The target is a bacterial DUF4440 domain-containing protein: MSILAKYNAAMEAKDEAAMNEILHDDYKFTMHASGNVLGKADVIKWAMSGDIKRDKIRVLFENDEIGVEHAFVTFNDGNTEAVMAVFKYQDGKMISLETGATKIPK

The starting binder is a nanobody, numbered sequentially along its chain: EVQLLESGGGEVQPGGSLRLSCAASGFTLGSYYMHWYRQAPGKQREWVSTILTNGAGLYAESVKGRFTISRDNAKNTLYLQMSSLRAEDTAVYYCARFSGFSGVDNVWGQGTLVTVKP

This is the structural model for those sequences.
Amino acid sequence: MSILAKYNAAMEAKDEAAMNEILHDDYKFTMHASGNVLGKADVIKWAMSGDIKRDKIRVLFENDEIGVEHAFVTFNDGNTEAVMAVFKYQDGKMISLETGATKIPK
Amino acid sequence: EVQLLESGGGEVQPGGSLRLSCAASGFTLGSYYMHWYRQAPGKQREWVSTILTNGAGLYAESVKGRFTISRDNAKNTLYLQMSSLRAEDTAVYYCARFSGFSGVDNVWGQGTLVTVKP
Repeated sequence: MSILAKYNAAMEAKDEAAMNEILHDDYKFTMHASGNVLGKADVIKWAMSGDIKRDKIRVLFENDEIGVEHAFVTFNDGNTEAVMAVFKYQDGKMISLETGATKIPK
Repeated sequence: EVQLLESGGGEVQPGGSLRLSCAASGFTLGSYYMHWYRQAPGKQREWVSTILTNGAGLYAESVKGRFTISRDNAKNTLYLQMSSLRAEDTAVYYCARFSGFSGVDNVWGQGTLVTVKP
């Protein structure tokens, strides 16, 4: 299974052990609009919270260095966004994520 | 109208503690990701902490183990408990309501000043 396939399965199952294996210890998620940069432990805590739901996931590109996917993400407050996600890989693990997001009007 | 109002700032000695409050009106605070940011003079605003809708807290590395984010849904109020304060924690602290990754419809408070005396 590709790194993105493992990630998508782990996110769907809320599999903390799998997430710990997939994410590099130096993992950083950059949220451009807010300026937040979340590390591995915080991202896993968020993923386990049930605060996000992903739908219509499309893997657009993947190789040994980078993975790109699009999804509709619904947050626990009911907000839905179309999210383009770019993951970078190091040592067979995800080391960074950054997103572009478009708000879907309610 | 959606509004956020911070309070509880003040002067404190190094090693001291302070609790900030953020009163929310016009929306149900517990239905949103709520955040604390801070801005020191001459510096960019930086993220401090986020509370998830299930109550779990996320923290910037510079404050982990020293700050605790919490909320009281009955009072519609967000809190930041600060301990082991250092001079570099001196800043105006802002609460914010964000939703998702896009930044659309973000709401900011006016800020409350925390000064850690040398």

All structures here are models, and every effect on binding is a computed estimate that no experiment has tested.

What happens if the binder takes two mutations, Ser31 to Phe in CDR1 and Asn54 to Ser in CDR2? Predicted affinity holds about level, and the starting design stays. Ser31 only grazes target Asp77, and the much larger Phe merely adds a brush with Asn76. Position 54 remains in light contact with target Ser49 and Asp51. Both positions seem to lie at the rim of the interface, where size matters little.

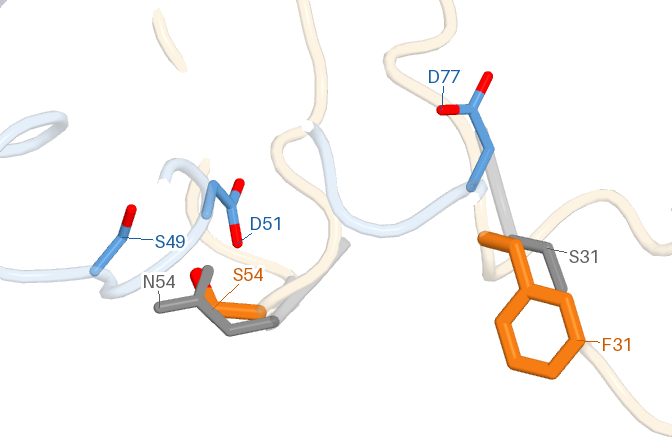
Binder Ser31 to Phe and Asn54 to Ser, with old side chains in gray, new ones in orange, and target Ser49, Asp51 and Asp77 in blue. Throughout, dashed lines are the polar contacts of just the one model drawn; the text counts only contacts that most of the models share.

How does the binder respond to Gly57 to Leu and Tyr59 to Leu, both in CDR2? The candidate is about equal by the score and is set aside. Position 57 hydrogen-bonds to target Lys45 through its backbone, which Leu can do as well as Gly, while position 59 skims target Asp42 either way. Binder Asp105 also settles against target Lys103, with no evident benefit.

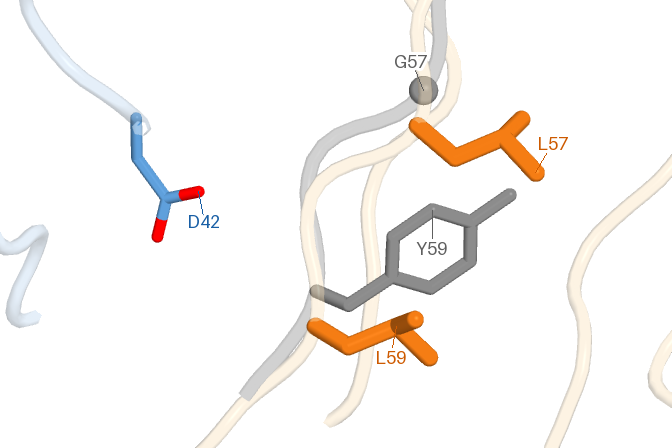
Binder Gly57 to Leu and Tyr59 to Leu, shown with target Asp42.

What about Tyr59 to Asn together with Phe101 to Leu in CDR3? The pair is computed to be neutral and is not kept. Phe101 lies against target Phe29, Met31, Trp46, Phe75 and Val83. Leu gives up Trp46 and Phe75, picks up Thr99 and preserves the backbone hydrogen bond to target Glu81, so a smaller hydrophobic side chain apparently serves this nonpolar patch. Asn59, like Tyr, hardly engages target Asp42.

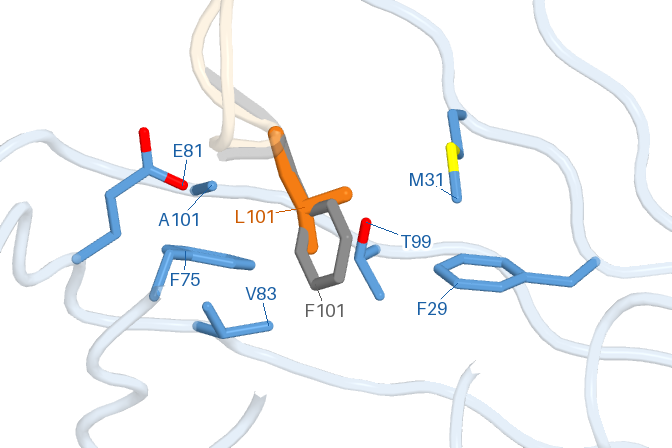
Binder Phe101 to Leu among target Phe29, Met31, Phe75, Glu81, Val83, Thr99 and Ala101.

Which way does the prediction go with Tyr33 to Asp in CDR1 and Leu52 to His in CDR2? Predicted affinity falls, and both are discarded. Tyr33 rests on target Trp46, Asp51 and Phe75 and hydrogen-bonds to the Asp51 backbone, whereas Asp finds no lasting partner. His52 loses the contact Leu makes with target Trp46, and hydrogen bonds from binder Tyr37 and Thr53 also go. Polar replacements may suit this partly aromatic surface poorly, but neither mutation can be blamed alone.

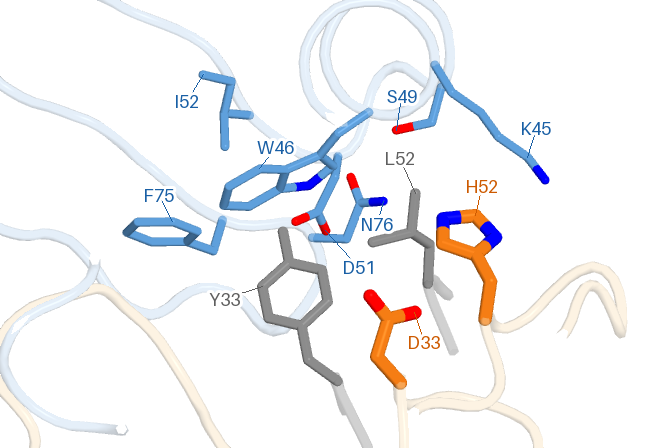
Binder Tyr33 to Asp and Leu52 to His, with target residues including Trp46, Ser49, Asp51 and Phe75.

And if Leu52 to Tyr is paired with Gly103 to Met in CDR3? This combination is expected to reduce affinity, so it is dropped. Tyr52 keeps target Trp46 and adds Asp51, and Met103 fits against target Ala33 and Ser34, where Gly only brushes Ala33. Binder Tyr33, however, parts from target Trp46. Crowding by the larger side chains is possible, but the contacts, mostly gains, do not clearly explain the result.

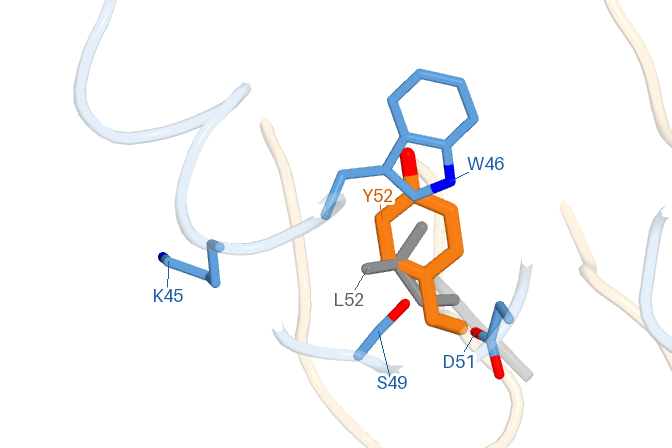
Binder Leu52 to Tyr beside target Lys45, Trp46, Ser49 and Asp51.

Where do Tyr33 to His and Tyr59 to Arg leave the binder? Predicted affinity is essentially unchanged, and neither is retained. His33 hydrogen-bonds to target Asp51 but lacks the packing of Tyr, and binder Thr53 loses its hydrogen bonds. Arg59 gains a backbone hydrogen bond to target Asp42 while bringing its positive charge near target Lys45. New contacts from binder Asn54 and Leu58, to target Ser49 and Trp46 respectively, may help offset the losses.

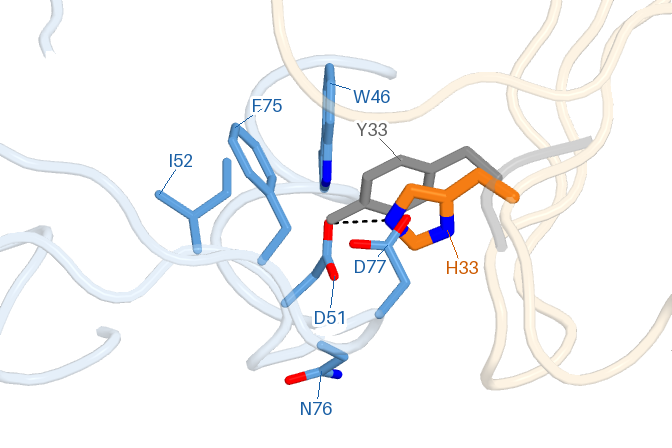
Binder Tyr33 to His, with target residues including Trp46, Asp51 and Phe75.

What would you expect from Tyr59 to Phe with Ser99 to Asn in CDR3? By the score it is roughly a tie, so the starting design stands. The Ser99 side chain hydrogen-bonds to target Asp77 and Asn79. Asn exchanges those bonds for packing against target Phe75 and Asp77 and keeps the backbone bond to Asn79, which looks like an even trade. Phe59 stays on the fringe of target Asp42.

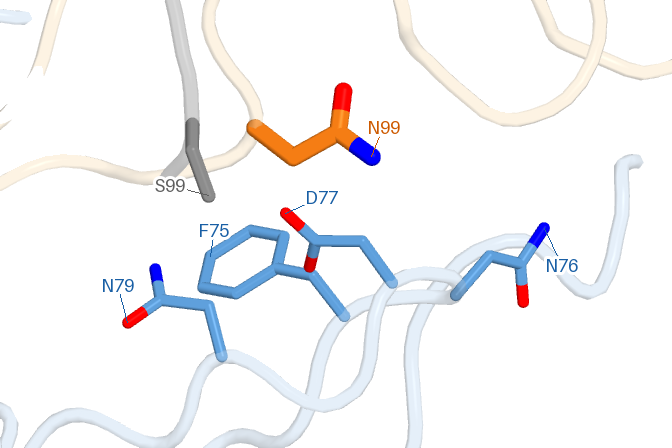
Binder Ser99 to Asn near target Phe75, Asn76, Asp77 and Asn79.

How do two larger CDR2 side chains fare, Thr50 to His and Leu58 to Trp? They are computed to be unfavorable together and are left behind. His50 gains a hydrogen bond to target Asn36, but binder Tyr37 loses its own bond to that residue. Trp58 holds target Asp42 and Lys45 without reaching Leu38, and binder Tyr33 loses its contact with target Phe75 and its bond to Asp51. The added bulk may be displacing neighbors.

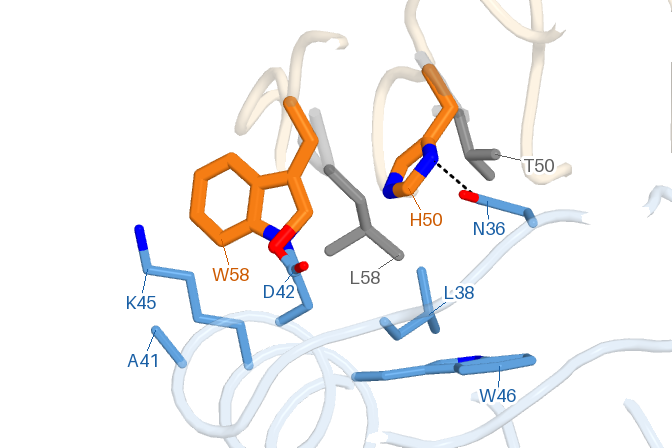
Binder Thr50 to His and Leu58 to Trp, with target residues including Asn36, Leu38, Asp42 and Lys45.

What does Ser99 to Asp do by itself? Predicted affinity falls, so Ser stays. Asp forms a salt bridge with target Lys103, but it forfeits the hydrogen bonds to target Asp77 and Asn79 and places a negative charge beside Asp77. Since the similarly shaped Asn is tolerated, the likely costs are the charge and the lost backbone bond. A new salt bridge has to be weighed against what it replaces.

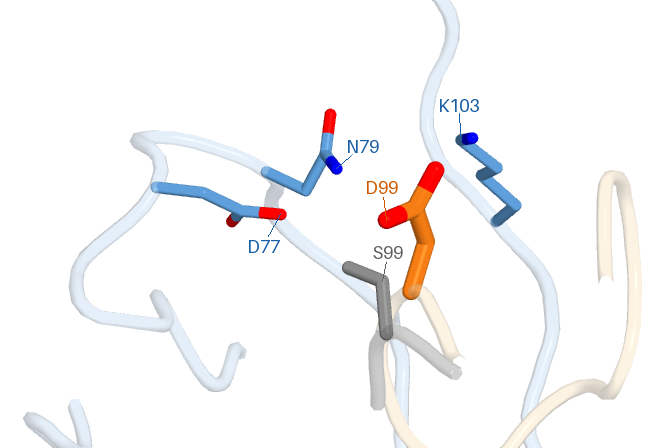
Binder Ser99 to Asp with target Asp77, Asn79 and Lys103.

What if Ser99 to Asp comes with a mutation next door, Gly100 to Val? The candidate is inferior by the score to the best design so far and is not adopted. Val100 packs against target Trp46 and Phe75, where Gly offers little. Yet Asp99, still bridging to target Lys103, again lacks the hydrogen bonds of Ser and now approaches another target acid, Glu81. Binder Tyr33 also loses its bond to target Asp51. The extra packing apparently cannot cover these costs.

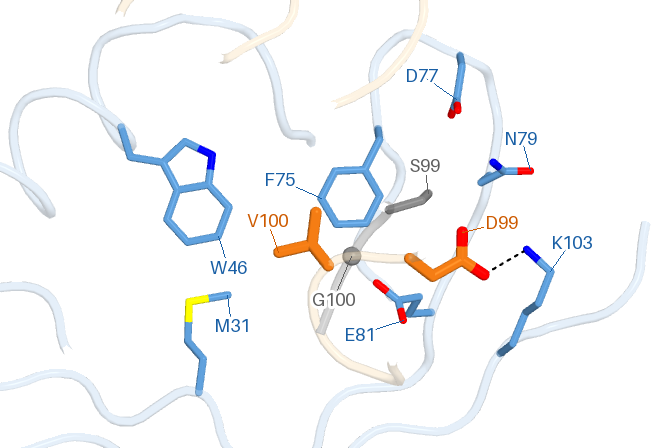
Binder Ser99 to Asp and Gly100 to Val, with target residues including Trp46, Phe75, Glu81 and Lys103.

How do Ser31 to Leu and Leu58 to Met compare with the best design so far? They are expected to leave affinity about where it is, and neither goes forward. Leu31 only skims target Asn76 and Asp77. Met58 stays against target Asp42 while letting go of Leu38 and Lys45, which suggests that those particular contacts are dispensable when a flexible nonpolar side chain fills the position.

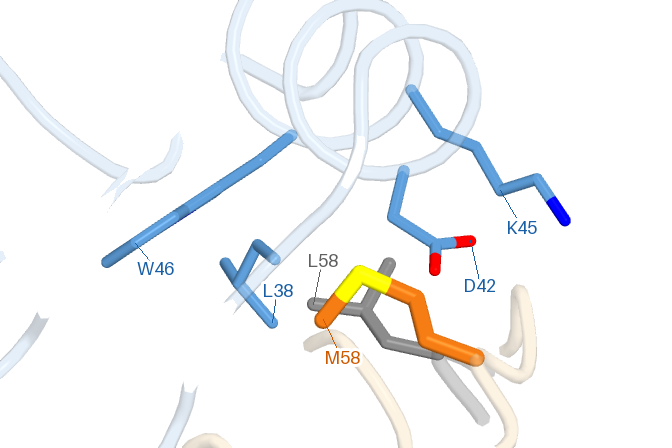
Binder Leu58 to Met beside target Leu38, Asp42, Lys45 and Trp46.

What follows from Leu58 to Glu and Tyr59 to His? Predicted affinity falls sharply, and the pair is rejected. Glu58 makes a salt bridge with target Lys45 but leaves Leu38 and Asp42, and His59 has no stable contact. Farther away, binder Tyr33 separates from target Asp51 and Phe75. Given that Met is tolerated at 58, a plausible reading is that an acid near target Asp42 shifts the whole pose, although His59 may share responsibility.

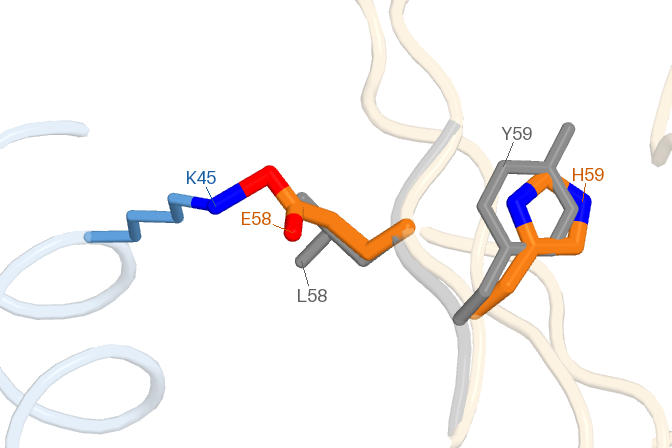
Binder Leu58 to Glu and Tyr59 to His with target Lys45, the old binder laid onto the new pose.

What comes of replacing two aromatic residues, Tyr33 to Pro and Tyr59 to Gly? Predicted affinity rises, and this candidate becomes the best design so far. Pro33 keeps only a faint contact with target Asp51, while Gly59 gains a backbone hydrogen bond to target Asp42. Binder Ser99 now meets target Phe75, and binder Asp105 meets target Lys103. Similar gains appear in neutral candidates, so the contacts explain little. Pro restricts a backbone and Gly frees it, which may let the loops settle better, but their contributions cannot be separated.

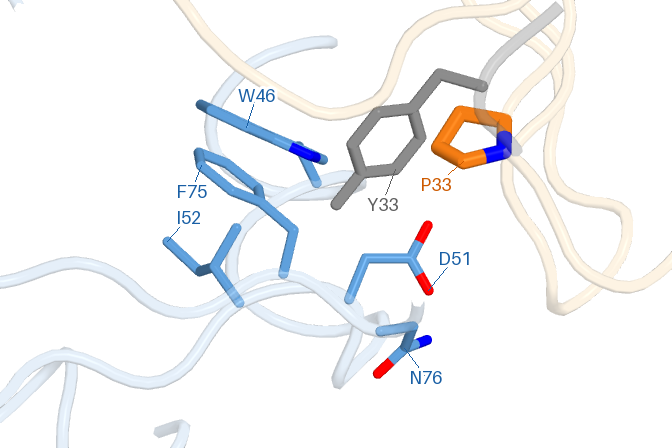
Binder Tyr33 to Pro with target Trp46, Asp51, Ile52, Phe75 and Asn76.

With Pro33 and Gly59 in place, what does Asn54 to Gln do in CDR2? It is computed to be neutral, and Asn remains. In this design Asn54 leans on target Ser49, whereas the longer Gln makes glancing contacts with target Ser49, Asp51 and Asn76. As with Ser earlier, the exact length of this polar side chain seems unimportant.

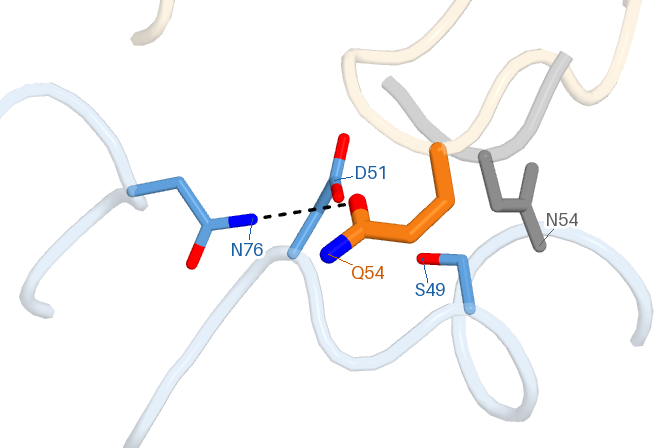
Binder Asn54 to Gln near target Ser49, Asp51 and Asn76.

Does Val104 to Ala in CDR3 move the prediction? Predicted affinity scarcely shifts, so Val is kept. Both residues sit against target Lys103, whose long hydrocarbon stem offers a surface for nonpolar packing. The methyl group of Ala appears sufficient for that role.

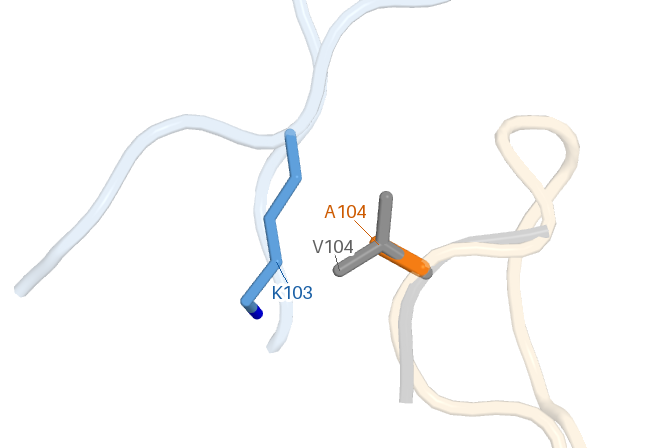
Binder Val104 to Ala next to target Lys103.

How about Gly57 to Ala on its own? The candidate is level by the score and is passed over. The backbone hydrogen bond to target Lys45 survives, as it does with Leu, so it does not seem to need the flexibility of Gly. Binder Asp105 slips off target Lys103 at no apparent cost.

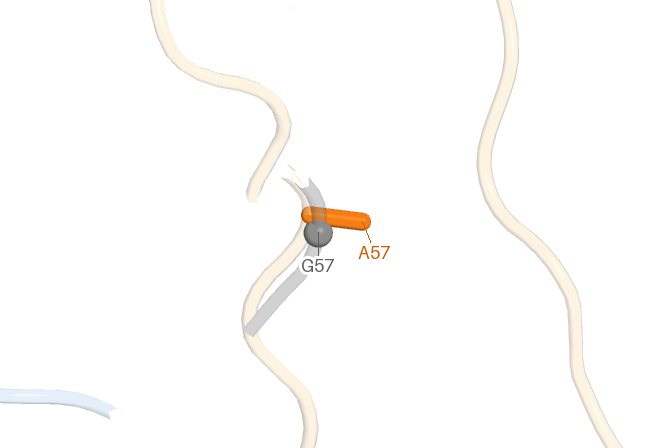
A close-up of binder Gly57 to Ala.

What is the effect of Tyr32 to Val in CDR1? This mutation is expected to enhance affinity, and it joins Pro33 and Gly59. Tyr32 rests against target Asp77, while Val hardly reaches it, and no new contact appears. The credit belongs to this mutation, though the contacts do not say why. Perhaps a compact, branched side chain suits the loop next to Pro33.

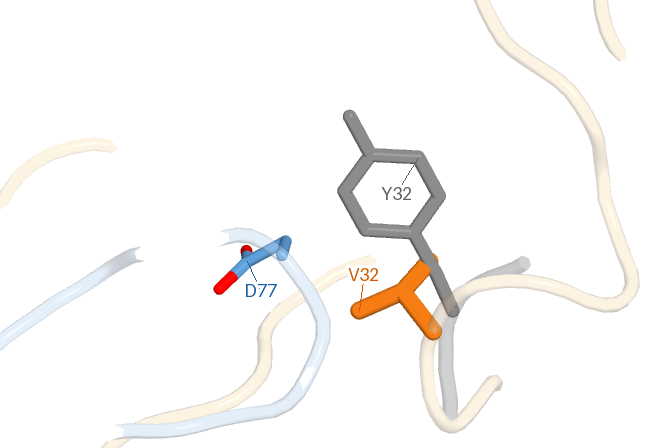
Binder Tyr32 to Val beside target Asp77.

What results from Gly57 to Lys in CDR2 with Asn106 to Asp in CDR3? The candidate is superior by the score, and both mutations are carried forward. Lys57 makes the same backbone hydrogen bond to target Lys45, and position 106 has no persistent target contact before or after. Elsewhere, binder Pro33 closes onto target Trp46 and Asp51, and binder Tyr37 onto target Asn36, while hydrogen bonds to target Ser34, Asn76 and Asp42 are lost. This suggests an indirect adjustment of the fit that cannot be assigned to either mutation.

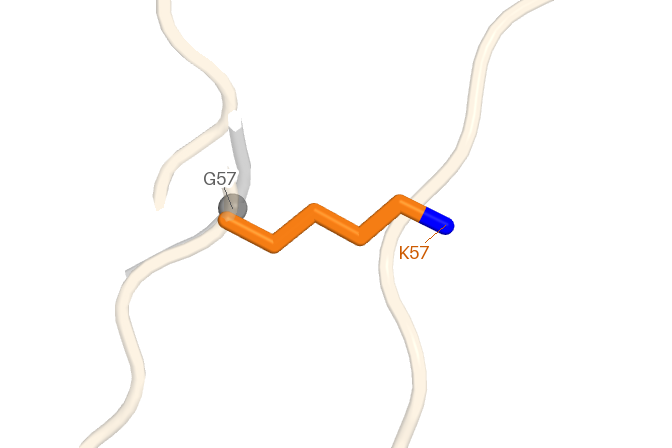
A close-up of binder Gly57 to Lys.

The best design overall carries Tyr32 to Val, Tyr33 to Pro, Gly57 to Lys, Tyr59 to Gly and Asn106 to Asp. It is far superior to the start by the score, and its interface is modeled with confidence. Its sequence is: EVQLLESGGGEVQPGGSLRLSCAASGFTLGSVPMHWYRQAPGKQREWVSTILTNGAKLGAESVKGRFTISRDNAKNTLYLQMSSLRAEDTAVYYCARFSGFSGVDDVWGQGTLVTVKP

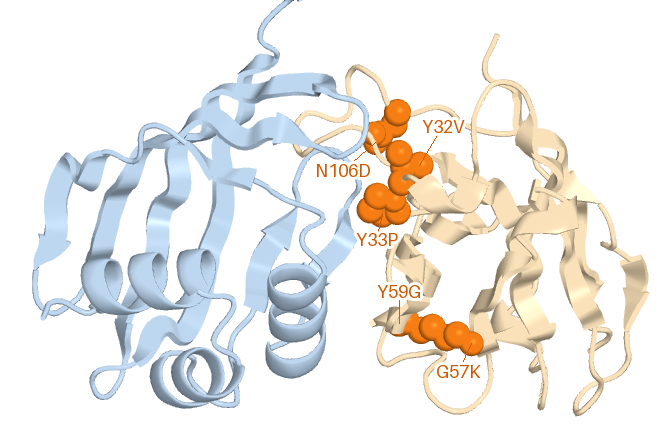
The whole final complex, with the target in pale blue, the binder in pale orange and the side chains that differ from the start as orange spheres.

So what does this target want from a binder? In CDR3, the predictions favor a hydrophobic anchor at 101, Phe or apparently Leu, against target Phe29, Met31 and Val83, with binder Phe98 covering target Trp46 and Phe75. They favor a small, neutral polar residue at 99 that keeps its backbone bond to target Asn79. Around these, the final model pairs binder Ser102 with target Glu81, binder Arg97 with target Asp77, and binder Val104 and Asp105 with target Lys103.

Along the target helix bearing Asp42, Lys45 and Trp46, the predictions favor medium-sized nonpolar side chains on the binder: Leu at 52, and Leu or Met at 58. Binder Thr53 hydrogen-bonds to target Asp51, and the framework contributes too, with Tyr37 and Trp47 at target Asn36 and Lys64 bridging to target Asp42. Compact Val is favored at binder position 32, while Pro33 with Gly59, and Lys57 with Asp106, are supported only as pairs. Positions 31, 54 and 104 appear permissive.

The predictions argue against Asp at binder position 99, even though it forms a salt bridge. With less certainty, because the mutations come in pairs, they also disfavor Glu or Trp at 58 and His or Tyr at 52. Added contacts alone are a poor guide here, since predicted affinity can fall as a side chain touches more of the target and rise as one touches less.